# An antibody Fv against a TfoX/Sxy family protein

The binder covered a largely helical surface, where charged side chains lay among leucines and short loops. The target was a TfoX/Sxy family protein from Chloroflexota, possibly a single domain of it. Every structure and binding effect here was computed, so each is a plausible estimate and none is a measurement.

Target sequence: MRPVGKLANLGPKSTQWLEAVGIRTEDDLEELGAVEAYRRVKARYPGRVSLNLLWALQGALLDLPWNEIPPDMKEKLRKEFGLGGLNQGIHDHRQKDKS

Starting Fv: VH: QVQLQESGPGLVAPSQSLSITCTVSGFPLRFYYMNWVRQPPGKGLEWLGMIRVRGKTTYNSALKSRLSISKDNSKSQVFLKMNSLHTDDTARYYCARSNFISLDYWGQGTTVTVSS VL: DIVLTQSPASLSASVGETVTITCRASGNIDNYLAWYQQKQGKSPQLLVYYASNLADGVPSRFSGSGSGTQYSLKINSLQPDDFGSYYCQHRDYPFTFGGGTKLEIK

Predicted complex (target, then binder):
Amino acid sequence: MRPVGKLANLGPKSTQWLEAVGIRTEDDLEELGAVEAYRRVKARYPGRVSLNLLWALQGALLDLPWNEIPPDMKEKLRKEFGLGGLNQGIHDHRQKDKS
Amino acid sequence: QVQLQESGPGLVAPSQSLSITCTVSGFPLRFYYMNWVRQPPGKGLEWLGMIRVRGKTTYNSALKSRLSISKDNSKSQVFLKMNSLHTDDTARYYCARSNFISLDYWGQGTTVTVSS
Amino acid sequence: DIVLTQSPASLSASVGETVTITCRASGNIDNYLAWYQQKQGKSPQLLVYYASNLADGVPSRFSGSGSGTQYSLKINSLQPDDFGSYYCQHRDYPFTFGGGTKLEIK
Repeated sequence: MRPVGKLANLGPKSTQWLEAVGIRTEDDLEELGAVEAYRRVKARYPGRVSLNLLWALQGALLDLPWNEIPPDMKEKLRKEFGLGGLNQGIHDHRQKDKS
Repeated sequence: QVQLQESGPGLVAPSQSLSITCTVSGFPLRFYYMNWVRQPPGKGLEWLGMIRVRGKTTYNSALKSRLSISKDNSKSQVFLKMNSLHTDDTARYYCARSNFISLDYWGQGTTVTVSS
Repeated sequence: DIVLTQSPASLSASVGETVTITCRASGNIDNYLAWYQQKQGKSPQLLVYYASNLADGVPSRFSGSGSGTQYSLKINSLQPDDFGSYYCQHRDYPFTFGGGTKLEIK
């Protein structure tokens, strides 16, 4: 399977981060998805990564430049990570986003 | 407005091949994975396969020897072909859009009946 | 391959009741589970993604929960429009559906 460093948007630094959390191949990234991969890297390297990495990971999976991710797709990724909209109902147990 | 529309043959004889076209609008096909899902009468949903942005395909392992998925981004069309049909392949066939998170938009489906 | 087992296979309930439908995965799926509603004669529609996130336009009386191998869809205060079939689905390769739960009017 293709190494993650061969995927779109991912360079030496992001490859190093991904490998440090056990994500070495395209298959590894595909099995986890962009949000879980981002969550693991952010947990390992707090303060070193931003939502741009999330866009880069999604773009790597889709073979798209990170700046061409559709806006509705970015919104769904934010909600999955827990960056969802404000004013959620009290019975919505969705976690509040830290960013 | 996102729309997906399947068009297929309706009735097909056993041992023949099935071809279904999914025509999409309201989004650029090249940005999304596209999936095929079927539902036999009175039964649940069965994922058949998907085609990725660059055209790599993945199929349900039980059916992969009989399936072929392709697309034409310029025509906004996705194609399903299934060979060697059995009566058990009678189902409603759906195409569905994926953003690698979920199947967020589905077509209305087209019914294919496999009968002598 | 991950196998999803839904229970119950069918459920009868009255308008106004609260019901819970479960989906068990044969291995850890890390919250990569979606729920779909299929009203009779219609195509499926996304209700919940990533275990607990409501899709746009879905009423807050629906909620998803769970982790690891155990997931649930809860429907509070059932409405007439809620009757139909519900499917869980794992996003990971290959995409896998549960067997479905038919929710019928009592």

Numbering runs sequentially along each chain, without an antibody scheme. Binder residues are marked VH or VL, and unmarked residues belong to the target. Each candidate was compared with the parent sequence, the best design up to that point.

## 1. VH Y32W, VH I101V and VL D92E

For binding to the target, these swaps were predicted to be detrimental. VH Tyr32 had hydrogen-bonded to Asp72 and rested against Met73, VH Ile101 had lain against Glu80, and VL Asp92 had grazed Glu31. Losing the tyrosine hydroxyl may have mattered, but the candidate could not be docked reliably and no swap could be singled out.

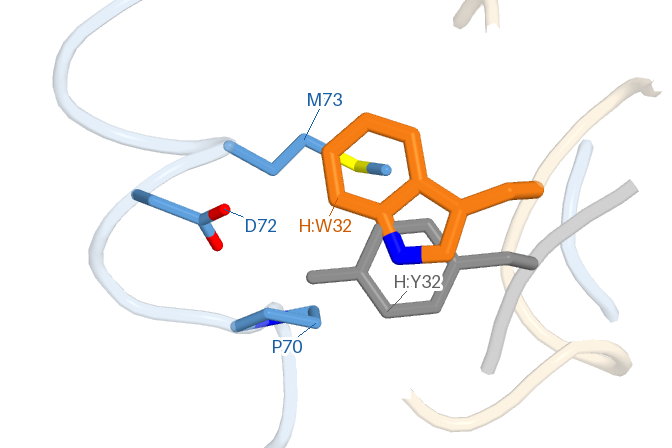
VH Y32W is shown near Pro70, Asp72 and Met73, with the old side chain gray, the new one orange and target residues blue. In every panel, a dashed line is a polar contact in that particular model; the text counts only contacts that most of the models share.

## 2. VL L54Q and VL R91Y

Applied to this binder, the pair was predicted to weaken binding. VL Leu54 had made no consistent contact, while VL Arg91 in CDR-L3 had hydrogen-bonded to the Leu32 backbone. A rigid ring may have fitted poorly there, although the candidate's placement was too uncertain to tell.

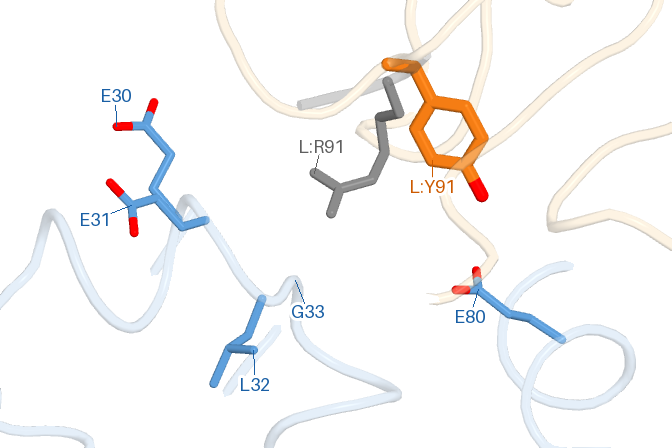
VL R91Y is laid onto the earlier pose near Glu30, Glu31 and Leu32.

## 3. VH Y33D, VH R52S and VH F100D

With these swaps present, the binder's hold was expected to loosen sharply. VH Arg52 had formed a salt bridge with Glu30, VH Phe100 had leaned on Leu61, and VH Tyr33 had brushed that leucine. No dependable complex emerged. Trading two rings for carboxylates while removing a positive charge plausibly suited neither the leucine nor the glutamate.

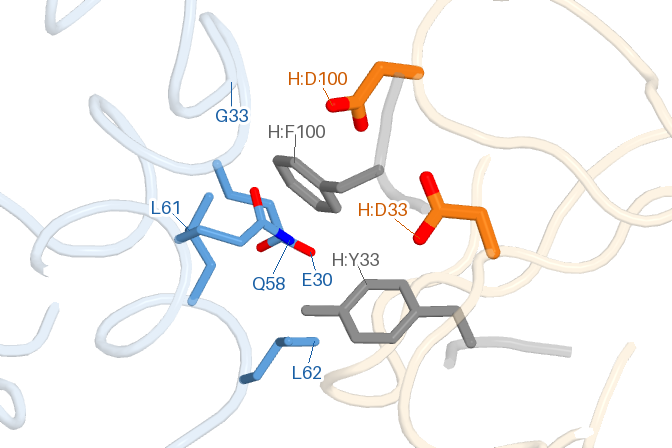
VH F100D and VH Y33D are shown near Glu30, Gln58, Leu61 and Leu62.

## 4. VL Y32E and VL L54A

Relative to the parent sequence, this pair seemed in the model to disfavor complex formation. VL Tyr32 in CDR-L1 had lain against Glu36 and hydrogen-bonded to its backbone, whereas VL Leu54 had no lasting partner. Repulsion between glutamates was a possible cause, but no trustworthy pose was available to check it.

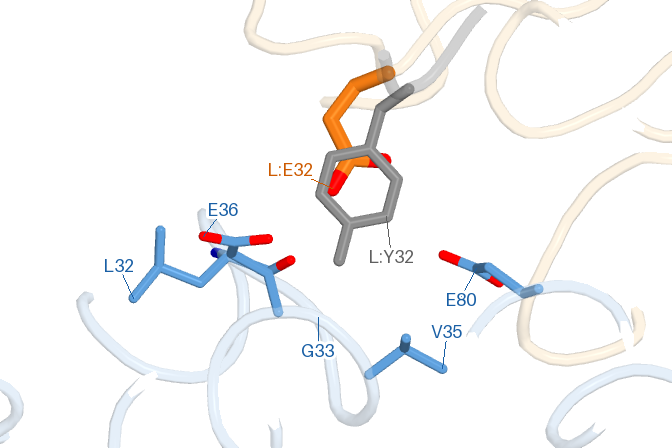
VL Y32E is laid onto the earlier pose near Leu32, Val35 and Glu36.

## 5. VH N99F and VL Y32R

For predicted binding, these swaps were beneficial, and both were carried forward. In CDR-H3, VH Asn99 had only skimmed Lys76, whereas phenylalanine settled against Met73 and Lys76, whose long aliphatic portions can cushion a ring. VL Arg32 exchanged the tyrosine's Glu36 contacts for hydrogen bonds to the Glu31 and Leu32 backbone and packing against Leu32. VL Arg91 lost its bond to Leu32. This candidate alone could not apportion the gain.

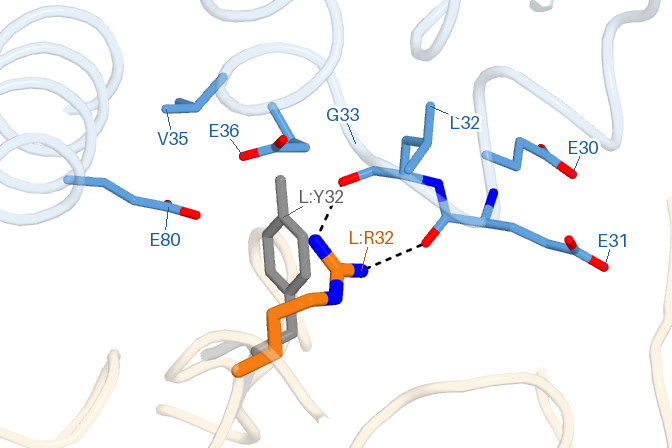
VL Y32R is shown near Glu31, Leu32 and Glu36.

## 6. VH F99L and VL Y49E

Applied to the new parent sequence, these swaps were predicted to be neutral and were not kept. VH Leu99 retained Lys76 but lost Met73, and VL framework position 49 moved from grazing Lys79 to grazing Leu83. The binder repositioned, loosening the contacts of VH Tyr32 and VH Tyr33, while VH Arg54 gained a possibly compensating salt bridge to Glu26.

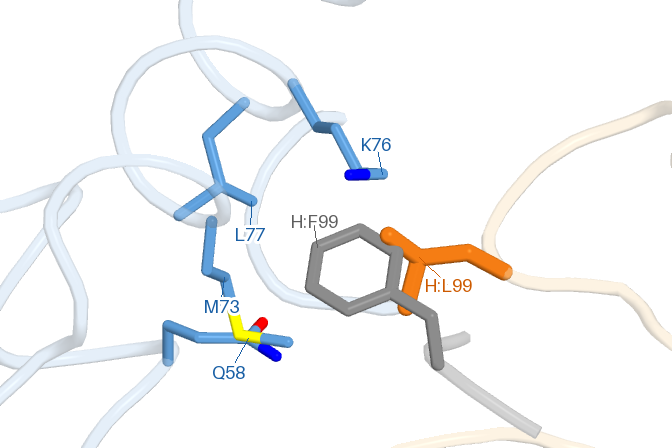
VH F99L is shown near Met73, Lys76 and Leu77.

## 7. VH Y33W

Provided this swap was present, the modelled hold loosened. In the parent sequence, VH Tyr33 in CDR-H1 hydrogen-bonded to Glu30 and the Leu61 backbone and nestled against Leu62. Tryptophan only brushed the leucines, and the binder moved. The site apparently needed the hydroxyl, the smaller ring or both.

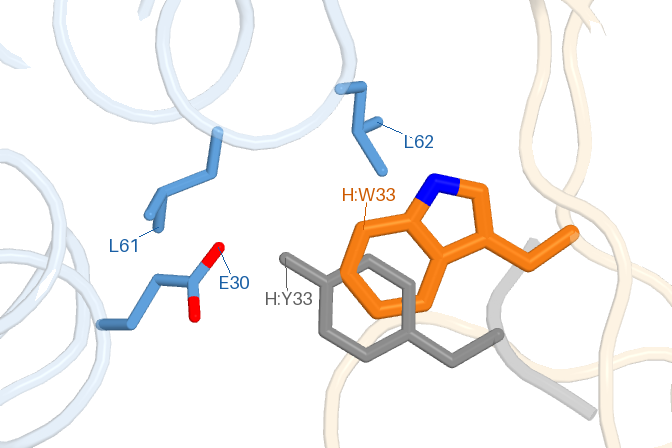
VH Y33W is shown near Glu30, Leu61 and Leu62.

## 8. VH R54K, VH F100S and VL N53I

Relative to the parent sequence, these swaps were predicted to favor complex formation, and all were kept. VH Lys54 preserved the Asp63 salt bridge without the arginine's closeness to the like-charged Arg2. VH Ser100 hydrogen-bonded to Glu80, which phenylalanine had by then only skimmed. VL Ile53 extended the asparagine's Leu83 contact across Lys79 and Glu80. Any of these could have outweighed the lost bond between VL Arg32 and Leu32.

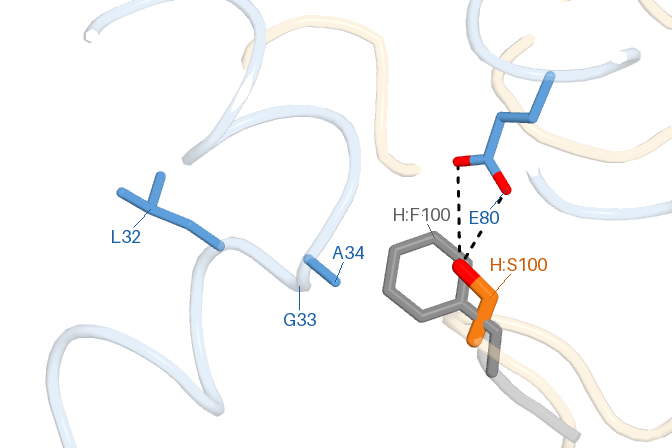
VH F100S is shown near Leu32, Gly33 and Glu80.

## 9. VH F31L and VL R91D

For binding to the target, this pair was computed to be neutral and was not kept. VH Leu31 retained Pro70 but lost Leu64, and VL Asp91 gave up the arginine's slight contact with Glu30 and Glu31. New salt bridges from VH Lys54 to Glu26 and VH Lys56 to Asp27 may have offset losses at VH Tyr33 and VH Arg52.

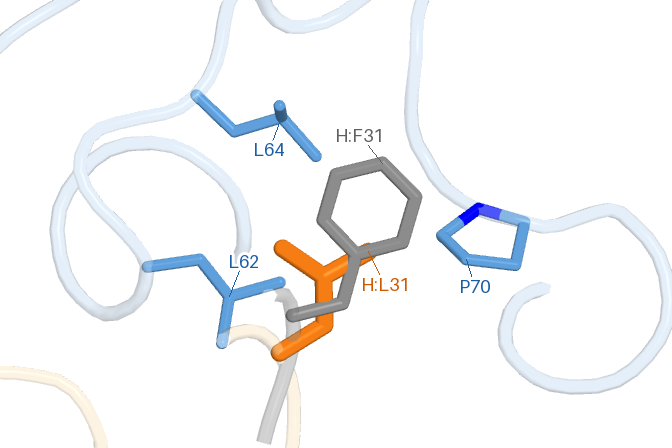
VH F31L is shown near Leu62, Leu64 and Pro70.

## 10. VH F31Y and VL I53M

Applied to this binder, these swaps were predicted to make little difference, and the parent sequence stood. VH Tyr31 covered Leu64 and Pro70 as phenylalanine had. VL Met53 merely grazed Lys79, so the broader packing of isoleucine appeared dispensable here.

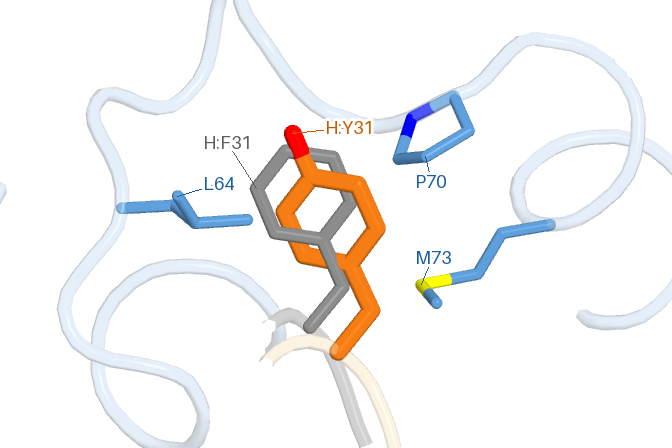
VH F31Y is shown near Leu64, Pro70 and Met73.

## 11. VH F99Q

With this swap present, the hold was expected to loosen. VH Phe99 had spanned Met73, Lys76 and Leu77, while glutamine reached only Met73. New contact between VL Asp92 and Glu31 did not compensate. Given the earlier tolerance of leucine, this patch seemed to prefer a hydrophobic side chain.

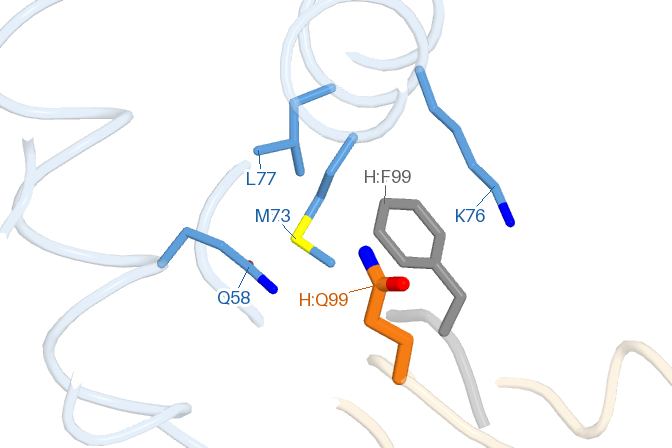
VH F99Q is shown near Met73, Lys76 and Leu77.

## 12. VH R52H, VL R32M and VL L54Q

Relative to the parent sequence, these swaps left predicted complex formation essentially unaffected and were not kept. VH His52 lost the Glu30 salt bridge, but VH Lys56 took it over, perhaps cushioning the change. VL Met32 lay against Glu36 instead of Glu31 and Leu32. VL Gln54 stayed clear of the target, and its tolerance here cast suspicion on VL R91Y in candidate 2.

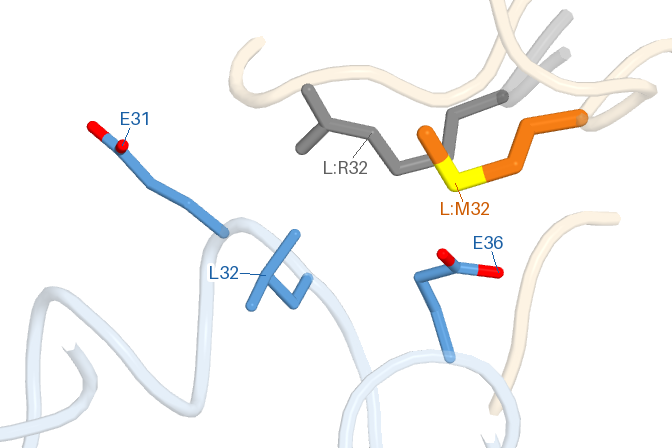
VL R32M is shown near Glu31, Leu32 and Glu36.

## 13. VH D104N and VL R32N

For binding to the target, this pair was predicted to be strongly detrimental. Neutralizing VH Asp104 removed its salt bridge to Lys76, and the short VL Asn32 scarcely reached Glu36. The binder shifted, losing contacts at VH Tyr33 and VH Arg52 while gaining salt bridges to Glu26 and Asp27. Either swap could have been responsible.

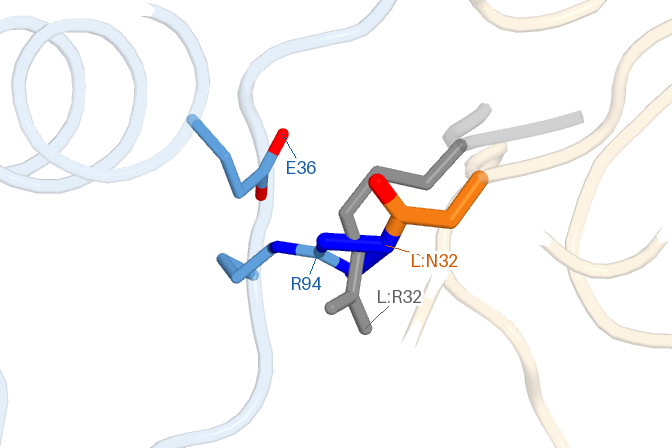
VL R32N is shown near Glu36 and Arg94, with the old binder laid onto the new pose.

## 14. VL Y93N

Applied alone, this swap was predicted to be neutral and was not kept. VL Asn93 preserved the tyrosine's hydrogen bond to Asp27 without its packing, suggesting that the ring added little. Elsewhere, VH Lys54 lost its salt bridge to Asp63.

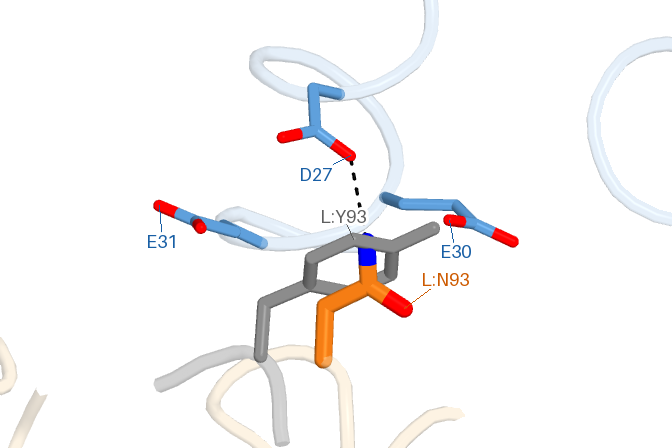
VL Y93N is shown near Asp27, Glu30 and Glu31.

## 15. VL R32Y

With this reversion present, the hold was expected to stay much the same, and arginine was retained. VL Tyr32 returned to Glu36 with packing and a hydrogen bond, VL Tyr93 gained contact with Glu31, and VL Asp30 lost its Arg40 salt bridge. The tie suggested that VH N99F had supplied most of the gain in candidate 5.

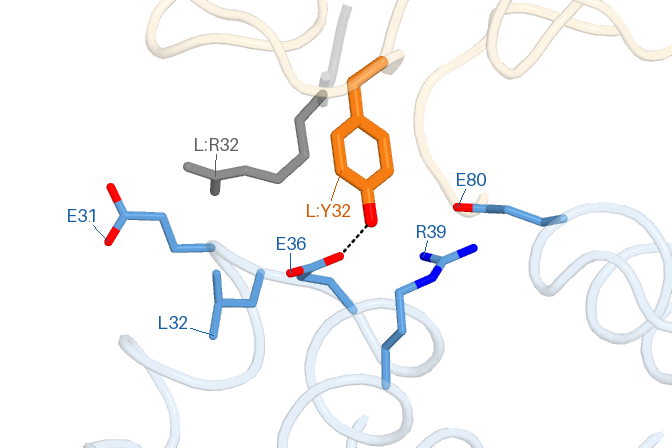
VL R32Y is shown near Glu31, Leu32 and Glu36.

## 16. VH K56R

Relative to the parent sequence, this swap was predicted to favor complex formation and was carried forward. In CDR-H2, VH Lys56 had only brushed Asp27, whereas arginine formed a salt bridge with it and lay against Met1. VH Tyr33 also gained packing against Glu30. With charge unchanged, the guanidinium's reach and hydrogen-bonding geometry probably made the difference.

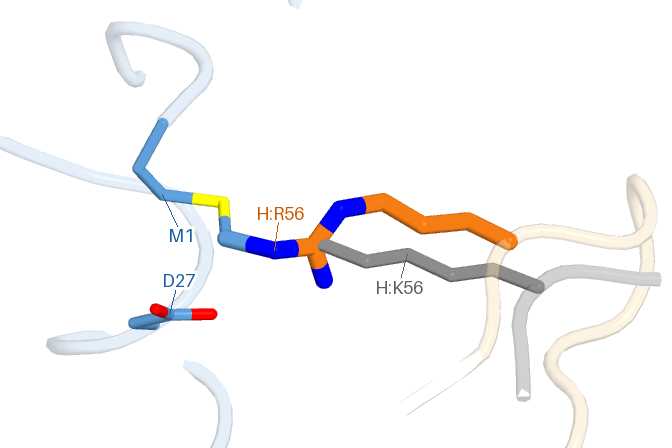
VH K56R is shown near Met1 and Asp27.

## 17. VH I101T, VL I53M and VL D92F

For predicted binding, these swaps were detrimental. VH Thr101 lost the isoleucine's light contact with Glu31 through Gly33, VL Met53 exchanged Glu80 for Leu83, and VL Phe92 drew back from Glu31. Packing thinned elsewhere, and VH Lys54 approached Arg2. Since VL I53M had been tolerated before, the other swaps were likelier causes.

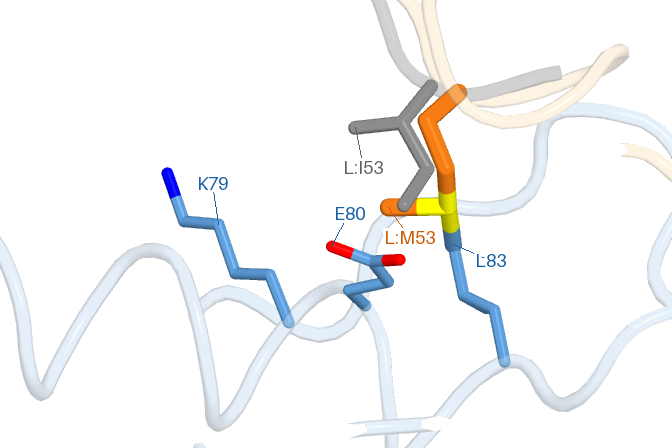
VL I53M is shown near Lys79, Glu80 and Leu83.

## 18. VL D92S and VL Y93R

Applied to this binder, the pair was predicted to be beneficial, and both were kept. VL Ser92 removed a negative charge that had lain against Glu31. VL Arg93 gave up the tyrosine's hydrogen bond to Asp27 but stayed against it and formed salt bridges with Asp28 and Glu31. VH Arg56 lost Met1. Better charge complementarity was the likely explanation, though neither swap was isolated.

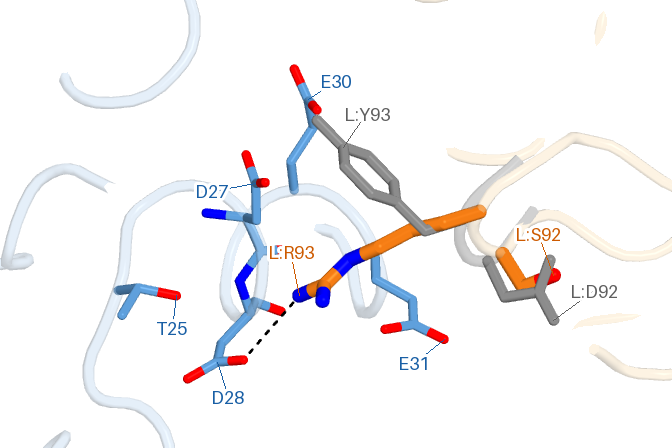
VL Y93R and VL D92S are shown near Asp27, Asp28 and Glu31.

## What this target wants from a binder

Candidate 18 was the best overall, with a confidently modelled interface and far better predicted binding than the start. It carried VH R54K, K56R, N99F and F100S, and VL Y32R, N53I, D92S and Y93R.

Final Fv: VH: QVQLQESGPGLVAPSQSLSITCTVSGFPLRFYYMNWVRQPPGKGLEWLGMIRVKGRTTYNSALKSRLSISKDNSKSQVFLKMNSLHTDDTARYYCARSFSISLDYWGQGTTVTVSS VL: DIVLTQSPASLSASVGETVTITCRASGNIDNRLAWYQQKQGKSPQLLVYYASILADGVPSRFSGSGSGTQYSLKINSLQPDDFGSYYCQHRSRPFTFGGGTKLEIK

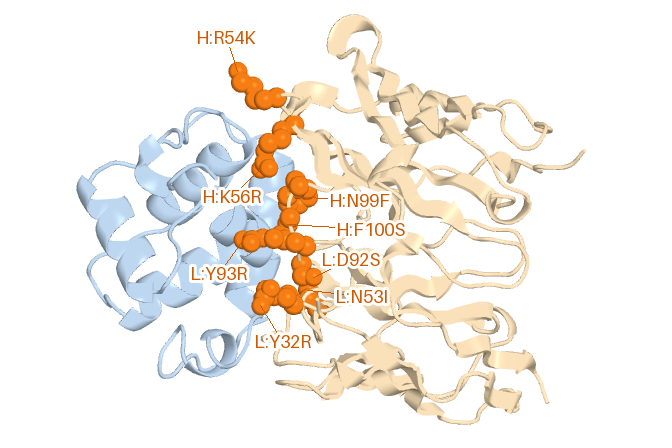
The final complex is shown with the target pale blue, the binder pale orange and the side chains that differ from the start as orange spheres.

The predictions favored positive charge facing Asp27, Asp28, Glu30 and Glu31, especially arginine at VH 56 and, together with serine at VL 92, at VL 93. VH Arg52 and VL Arg91 also paired with Glu30, though both proved replaceable in earlier candidates. Elsewhere, VH Lys54 paired with Asp63, while acidic residues met the target's basic ones: VH Asp104 at Lys76, VL Asp56 at Lys79 and VL Asp30 at Arg40.

They also favored a hydrophobic side chain at VH 99, with phenylalanine covering Met73, Lys76 and Leu77 most fully, and tyrosine at VH 33 between Glu30, Leu61 and Leu62. VH 31 and VL 32 accepted several sizeable side chains.

The clearest swaps to avoid were tryptophan at VH 33 and glutamine at VH 99, each predicted to weaken binding on its own. Combined swaps also argued, less conclusively, against acids at VH 33 and VH 100, glutamate or asparagine at VL 32, tyrosine at VL 91, and removing the charge of VH Asp104.